The target is acyl-CoA thioester hydrolase from Treponema.

Target sequence: MEKVLLEAEMPFKVEFYDVDTMGVVWHGNYIKYMEAVRCVLLDKIGYGYSEMMKEGFAFPVITINLKYVRSLVFGENAVIKAYLLEYKDRLRIKYEVLNSAGMVATKGETVQIAVDWNTKETQFESPELFVQRVEETIGNKAR

Starting minibinder: GLAEELLIELMALVAPGAKSVTVYIFEEPQPDGTLEMTFTFDIEDRDGRETEVVVTVTFPARDDQ

A model of the two together, with the target as the first chain:
Amino acid sequence: MEKVLLEAEMPFKVEFYDVDTMGVVWHGNYIKYMEAVRCVLLDKIGYGYSEMMKEGFAFPVITINLKYVRSLVFGENAVIKAYLLEYKDRLRIKYEVLNSAGMVATKGETVQIAVDWNTKETQFESPELFVQRVEETIGNKAR
Amino acid sequence: GLAEELLIELMALVAPGAKSVTVYIFEEPQPDGTLEMTFTFDIEDRDGRETEVVVTVTFPARDDQ
């Protein structure tokens, strides 16, 4: 099921520190870009890292998938997009990185699961406040 | 977090030449109080070859437990 519930995007410029000696982004650095746009998405929901800590939860990543289609080069202006797909039992997000020509450079997906920060116990359902904030945001987007 | 920072470094070792990479991250507290992280990489290269790499990292127990 590929229904997109919410979206976020973040423009970025490929920095010198992101690239190898050939001027191409290191494969692992896409994880950094995904983390950044995920923060944008979570902020739109009103449930960023500060809210997670207040509630006593963490959302560790348990699965990452990356598909490398085209390289990004030093100095390129790119965009990463995040698409929320699941939120009730686990947080599942898909990502697209677009190069300066608007072509897909990299596709990603992350799955995260809520964990009680103190006990480290996995939560079988996402925290109630998180679910409420997501559903409120979806309703506001719809009008 | 620590897992994502370590993962970025590990990707430099496993991802060159990859068409796709899937990573499964598992954290398990051990009986002696240490924390074990297991990273399982399923890698497909552009020739269609598939490789599995498993990396296990152990962090020491906290003294103030």

All structures and outcomes described here are computed predictions, and none has been measured in an experiment.

## Variant 1: Ile8Leu and Met11Ser

Together, Ile8Leu and Met11Ser are predicted to impair binding severely, so the starting design remains the baseline. Both original residues lie in the binder's helix and rest against target Gly28 and Ile31, whereas the variant cannot be placed reliably on the target. Loss of a fitted nonpolar surface is a plausible cause, but the effects of the two changes cannot be separated.

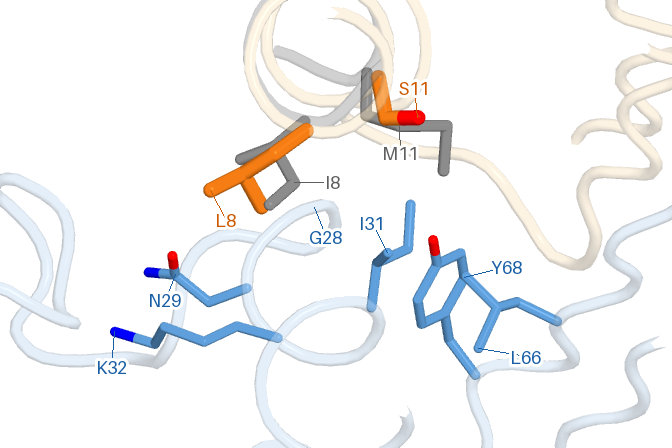
Ile8Leu and Met11Ser near target Gly28, Ile31 and Leu66, with old side chains in gray, new ones in orange and target residues in blue. The close-ups each come from a single predicted structure, whose polar contacts are dashed; the discussion ignores those that don't recur across predictions.

## Variant 2: Gly1Ser

Gly1Ser, at the binder's N-terminus, is predicted to be neutral and is not adopted. Glycine only grazes target Glu35, while serine forms a backbone hydrogen bond to it. Binder Ile8 gains contact with target Lys32, and binder Met11 replaces Ala15 against target His27, with no net benefit.

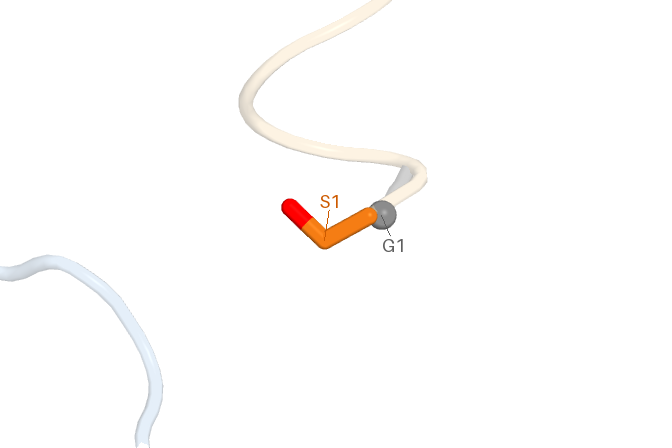
Gly1Ser, with no target residue close enough to show.

## Variant 3: Pro29Phe

With Pro29Phe, the modelled interface neither improves nor deteriorates, and proline stays. This position in the binder's first strand has no lasting target contact until phenylalanine reaches target Lys120. Resting a ring against a flexible lysine may bury too little surface to matter.

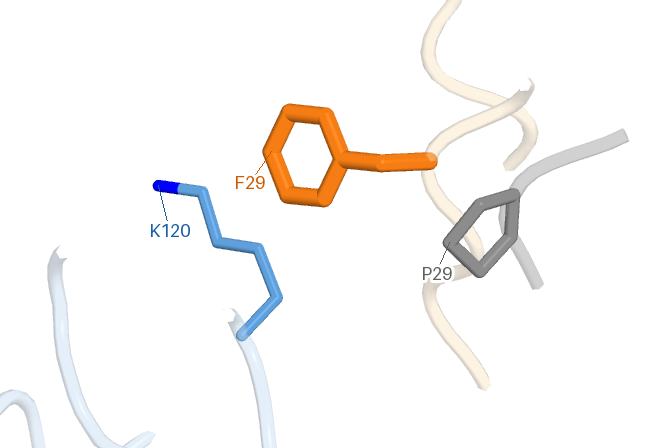
Pro29Phe beside target Lys120.

## Variant 4: Gly17Asp

The loop change Gly17Asp is predicted to be harmless, but brings no gain and is not kept. Either residue only brushes target His27. Nearby, binder Ala15 trades its packing against that histidine for a backbone hydrogen bond, apparently an even exchange.

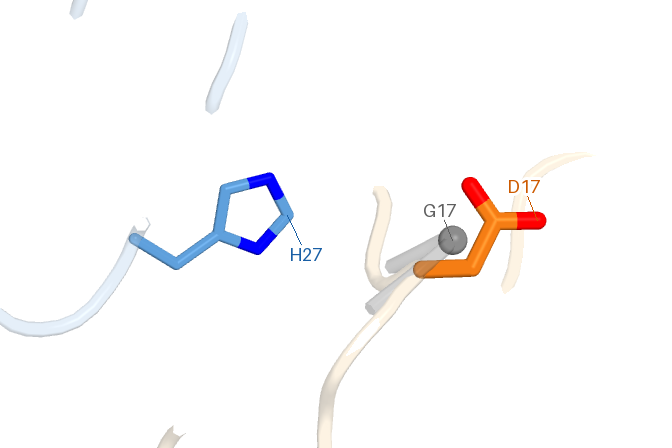
Gly17Asp near target His27.

## Variant 5: Val21Pro and Ile25Met

Combining Val21Pro with Ile25Met is predicted to be strongly deleterious, and both are discarded. In the baseline, the binder's first strand pairs with a target strand: Val21 and Ile25 form backbone hydrogen bonds with target Leu66 and Ile62, respectively. The variant has no dependable placement. Proline lacks the amide hydrogen used in strand pairing and is the likelier cause, although this pair alone cannot establish that.

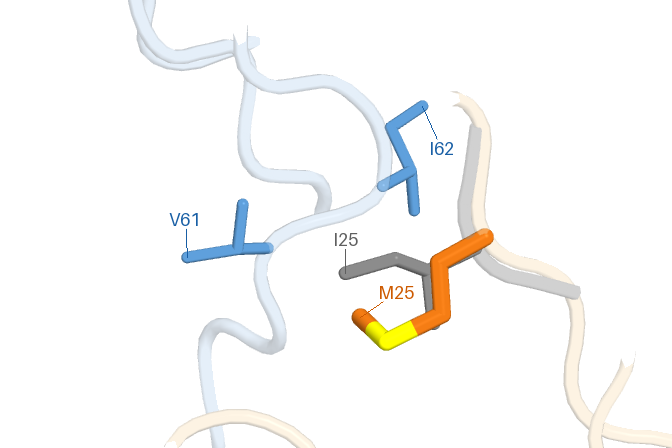
Ile25Met near target Val61 and Ile62, with the variant laid onto the earlier design's pose.

## Variant 6: Ile25Ala

Ile25Ala is predicted to impair binding, so isoleucine is retained. Alanine preserves the backbone hydrogen bond with target Ile62 but gives up the packing against target Val61 and Ile62. A new contact between binder Ile8 and target Lys32 does not compensate, suggesting that nonpolar bulk at position 25 adds to what strand pairing provides.

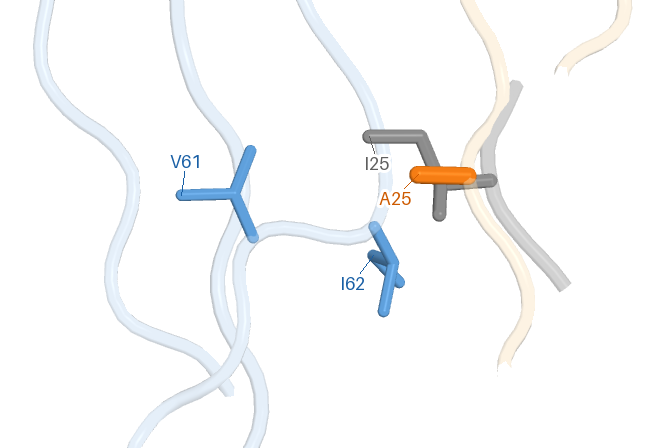
Ile25Ala beside target Val61 and Ile62.

## Variant 7: Val21Pro

With Val21Pro alone, the modelled interface deteriorates sharply, and the baseline stands. The backbone hydrogen bond with target Leu66 disappears, and the binder sits differently, leaving proline without stable target contact. This fits a break in strand pairing and shows that proline could account for the outcome of variant 5.

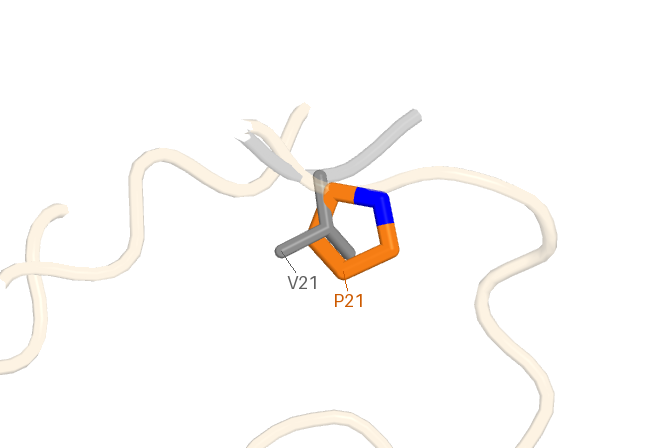
Val21Pro, with the old binder laid onto the new pose and no target residue nearby.

## Variant 8: Glu4Leu

Glu4Leu is predicted to improve binding and enters the baseline. In the binder's helix, Glu4 forms a salt bridge with target Arg38 and touches target Val61, but also lies near the negatively charged target Glu35. Leucine keeps the Val61 contact, and binder Ile8 gains packing against target Trp26. Relief of charge repulsion beside a nonpolar patch probably outweighs the lost salt bridge.

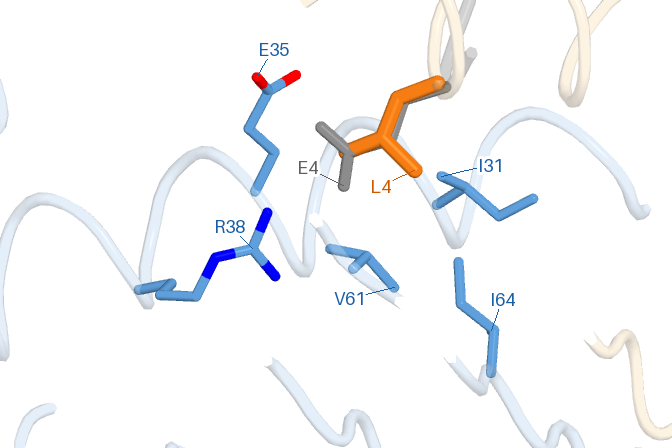
Glu4Leu among target Glu35, Arg38 and Val61.

## Variant 9: Lys19Arg and Thr22Ser

The strand changes Lys19Arg and Thr22Ser are jointly predicted to be harmful and are dropped. Arginine maintains the backbone pairing with target Tyr68, and serine the hydrogen bond to target Asn65. Only the distant contact between binder Leu4 and target Val61 is lost, so the local contacts do not explain the decline.

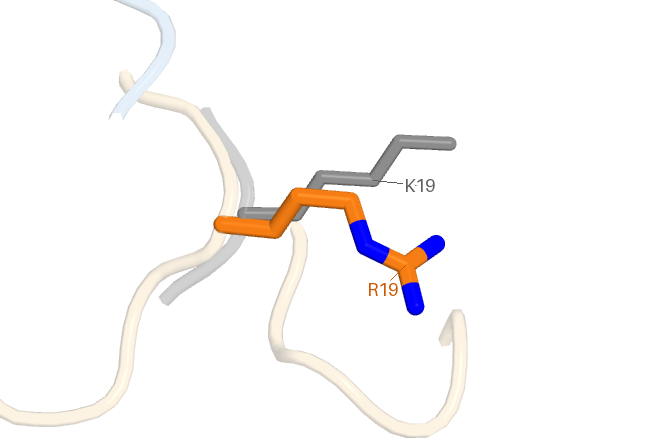
Lys19Arg, with no target residue close enough to show.

## Variant 10: Ser20Glu

Ser20Glu is predicted to be neutral, leaving the baseline unchanged. Like serine, glutamate at this strand position lies against target Lys67, and it adds a hydrogen bond to target Asn65. An acidic side chain suits these neighbors chemically, yet yields no clear advantage here.

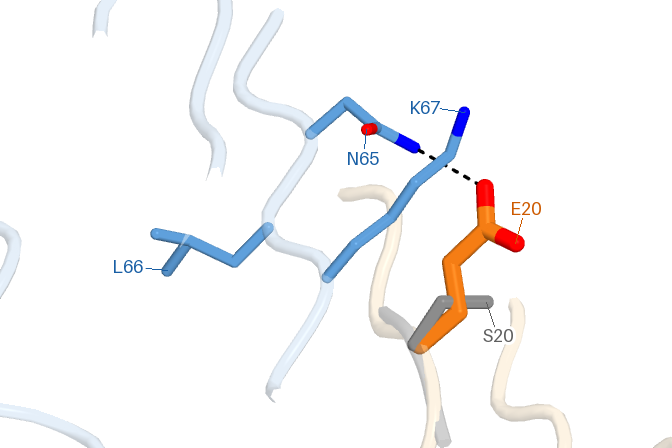
Ser20Glu alongside target Asn65, Leu66 and Lys67.

## Variant 11: Lys19Gly

The modelled interface deteriorates with Lys19Gly, which is not kept. Backbone pairing with target Tyr68 survives, but binder Met11 loses contact with target Ile31. Glycine is flexible and a poor strand former, so it may loosen the start of the strand and, indirectly, the helix.

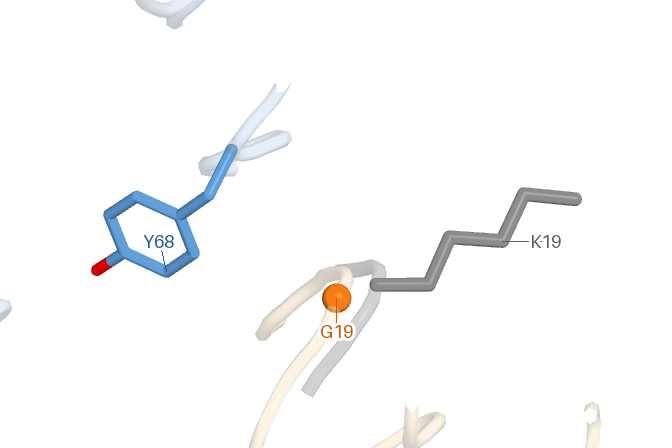
Lys19Gly beside target Tyr68.

## Variant 12: Arg46Met and Gln65Phe

Arg46Met with Gln65Phe is predicted to be deleterious, and neither is adopted. Methionine cannot reproduce the hydrogen bond from the binder's loop arginine to the backbone of target Tyr68. The binder's C-terminal residue merely swaps a glancing contact with target Lys120 for one with Tyr49. Binder Ala15 gains packing against target Tyr68, while binder Leu4 and Ile8 lose target Val61 and Trp26, respectively. The missing hydrogen bond may contribute, but its effect is not isolated.

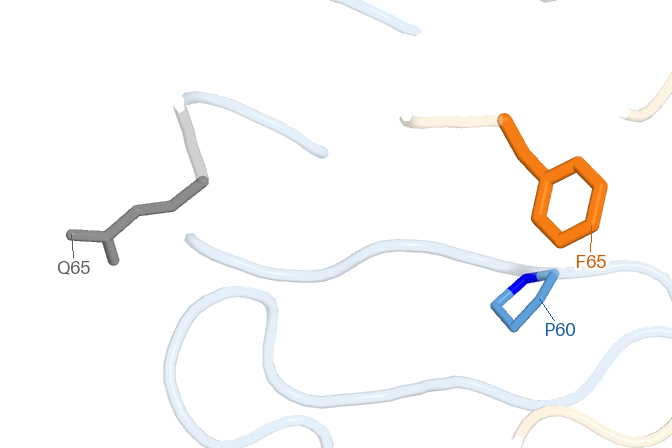
Gln65Phe near target Pro60, with the old binder laid onto the new pose.

## Variant 13: Ala12Asn

Ala12Asn is predicted to be beneficial and joins Glu4Leu in the baseline. From the binder's helix, alanine scarcely reaches target Trp26, whereas asparagine packs against it and hydrogen bonds to the backbone of target Gly28. Binder Ile8 shifts from target Trp26 to Asn29, and binder Leu4 loses target Val61. The gain probably comes from an amide long enough to meet an available backbone partner.

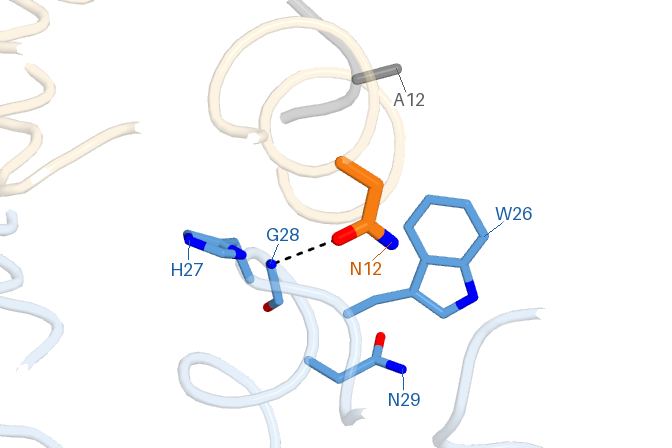
Ala12Asn beside target Trp26, His27, Gly28 and Asn29.

## Variant 14: Gly1Ser and Ser20Glu

When Gly1Ser and Ser20Glu are combined, the modelled interface improves, and both are carried forward. Position 1 has no persistent target contact before or after. Glu20 again adds a hydrogen bond to target Asn65 while lying against Lys67, and binder Ala18 gains a backbone hydrogen bond to target His27. Each change is neutral alone on an earlier baseline, so the benefit may depend on their combination or on the new background.

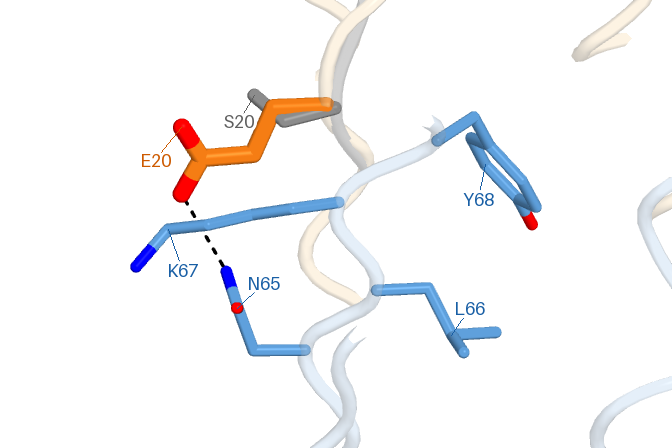
Ser20Glu alongside target Asn65, Lys67 and Tyr68.

## Variant 15: Glu20Leu

Glu20Leu is predicted to impair binding greatly, so glutamate stays. The binder adopts another orientation, and position 20 loses its contacts with target Asn65 and Lys67. Since both serine and glutamate are accommodated, this site appears to favor a polar side chain without strictly requiring a charge.

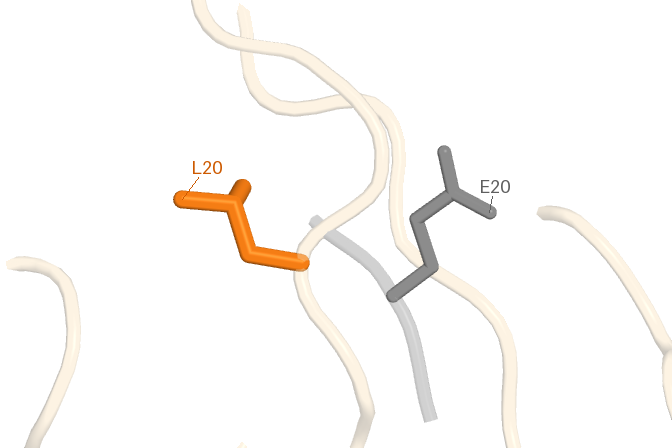
Glu20Leu, with the old binder laid onto the new pose and no target residue nearby.

## Variant 16: Met11Gln

Met11Gln is predicted to be very harmful and is rejected. Methionine covers target Gly28 and Ile31, but glutamine makes no lasting contact and the binder is repositioned. The side chains are similar in length, which suggests that a polar amide is poorly suited to this nonpolar patch.

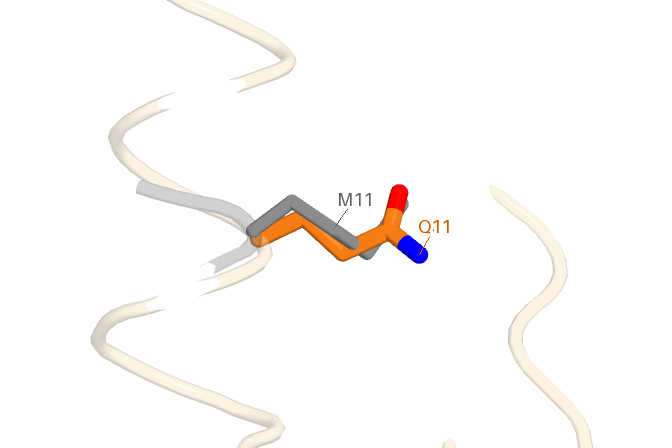
Met11Gln, with the old binder laid onto the new pose and no target residue in range.

## Variant 17: Met11Leu and Lys19Tyr

The modelled interface deteriorates markedly with Met11Leu and Lys19Tyr, and neither is retained. The binder moves, losing both the packing of position 11 against target Gly28 and Ile31 and the backbone pairing of position 19 with target Tyr68. Branched leucine may fit less well than flexible methionine, but tyrosine could also be responsible.

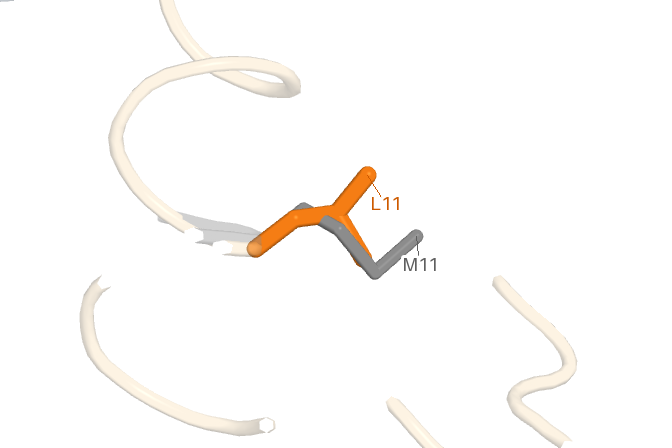
Met11Leu, with the old binder laid onto the new pose and no target residue nearby.

## Variant 18: Gln30Leu

Gln30Leu is predicted to be neutral and is not adopted. Neither side chain engages the target consistently, as expected for a part of the binder's strand beyond the paired segment.

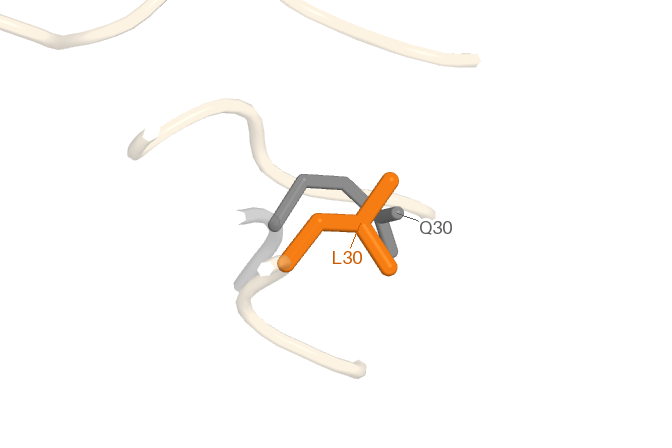
Gln30Leu, with no target residue close enough to show.

## Final design and target preferences

The best design is variant 14, which carries Gly1Ser, Glu4Leu, Ala12Asn and Ser20Glu. Its interface is modelled with confidence, and it is predicted to bind far better than the starting design.

Final sequence: SLALELLIELMNLVAPGAKEVTVYIFEEPQPDGTLEMTFTFDIEDRDGRETEVVVTVTFPARDDQ

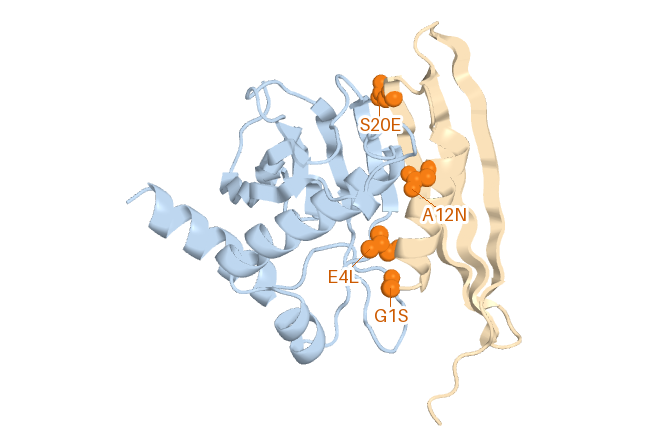
The final complex, with the target in pale blue, the binder in pale orange and side chains that differ from the start as orange spheres.

The predictions favor a binder strand whose positions 19, 21, 23 and 25 pair through the backbone with target Tyr68, Leu66, Ile64 and Ile62. Position 25 is better served by isoleucine than by a small side chain, and position 20 by a polar residue such as glutamate facing target Asn65 and Lys67. Binder Thr22, Tyr24 and Arg46 add contacts with target Asn65, Thr63 and Tyr68, respectively, although their separate contributions are untested.

On the binder's helix, the favored arrangement places nonpolar Leu7, Ile8 and Met11 around target Ile31, and leucine rather than glutamate at position 4. Binder Asn12 lies against target Trp26 and, in the final model, hydrogen bonds to target Gly28 and Asn29. The predictions argue against proline at position 21, glycine at 19, leucine at 20, alanine at 25 and a polar replacement for Met11.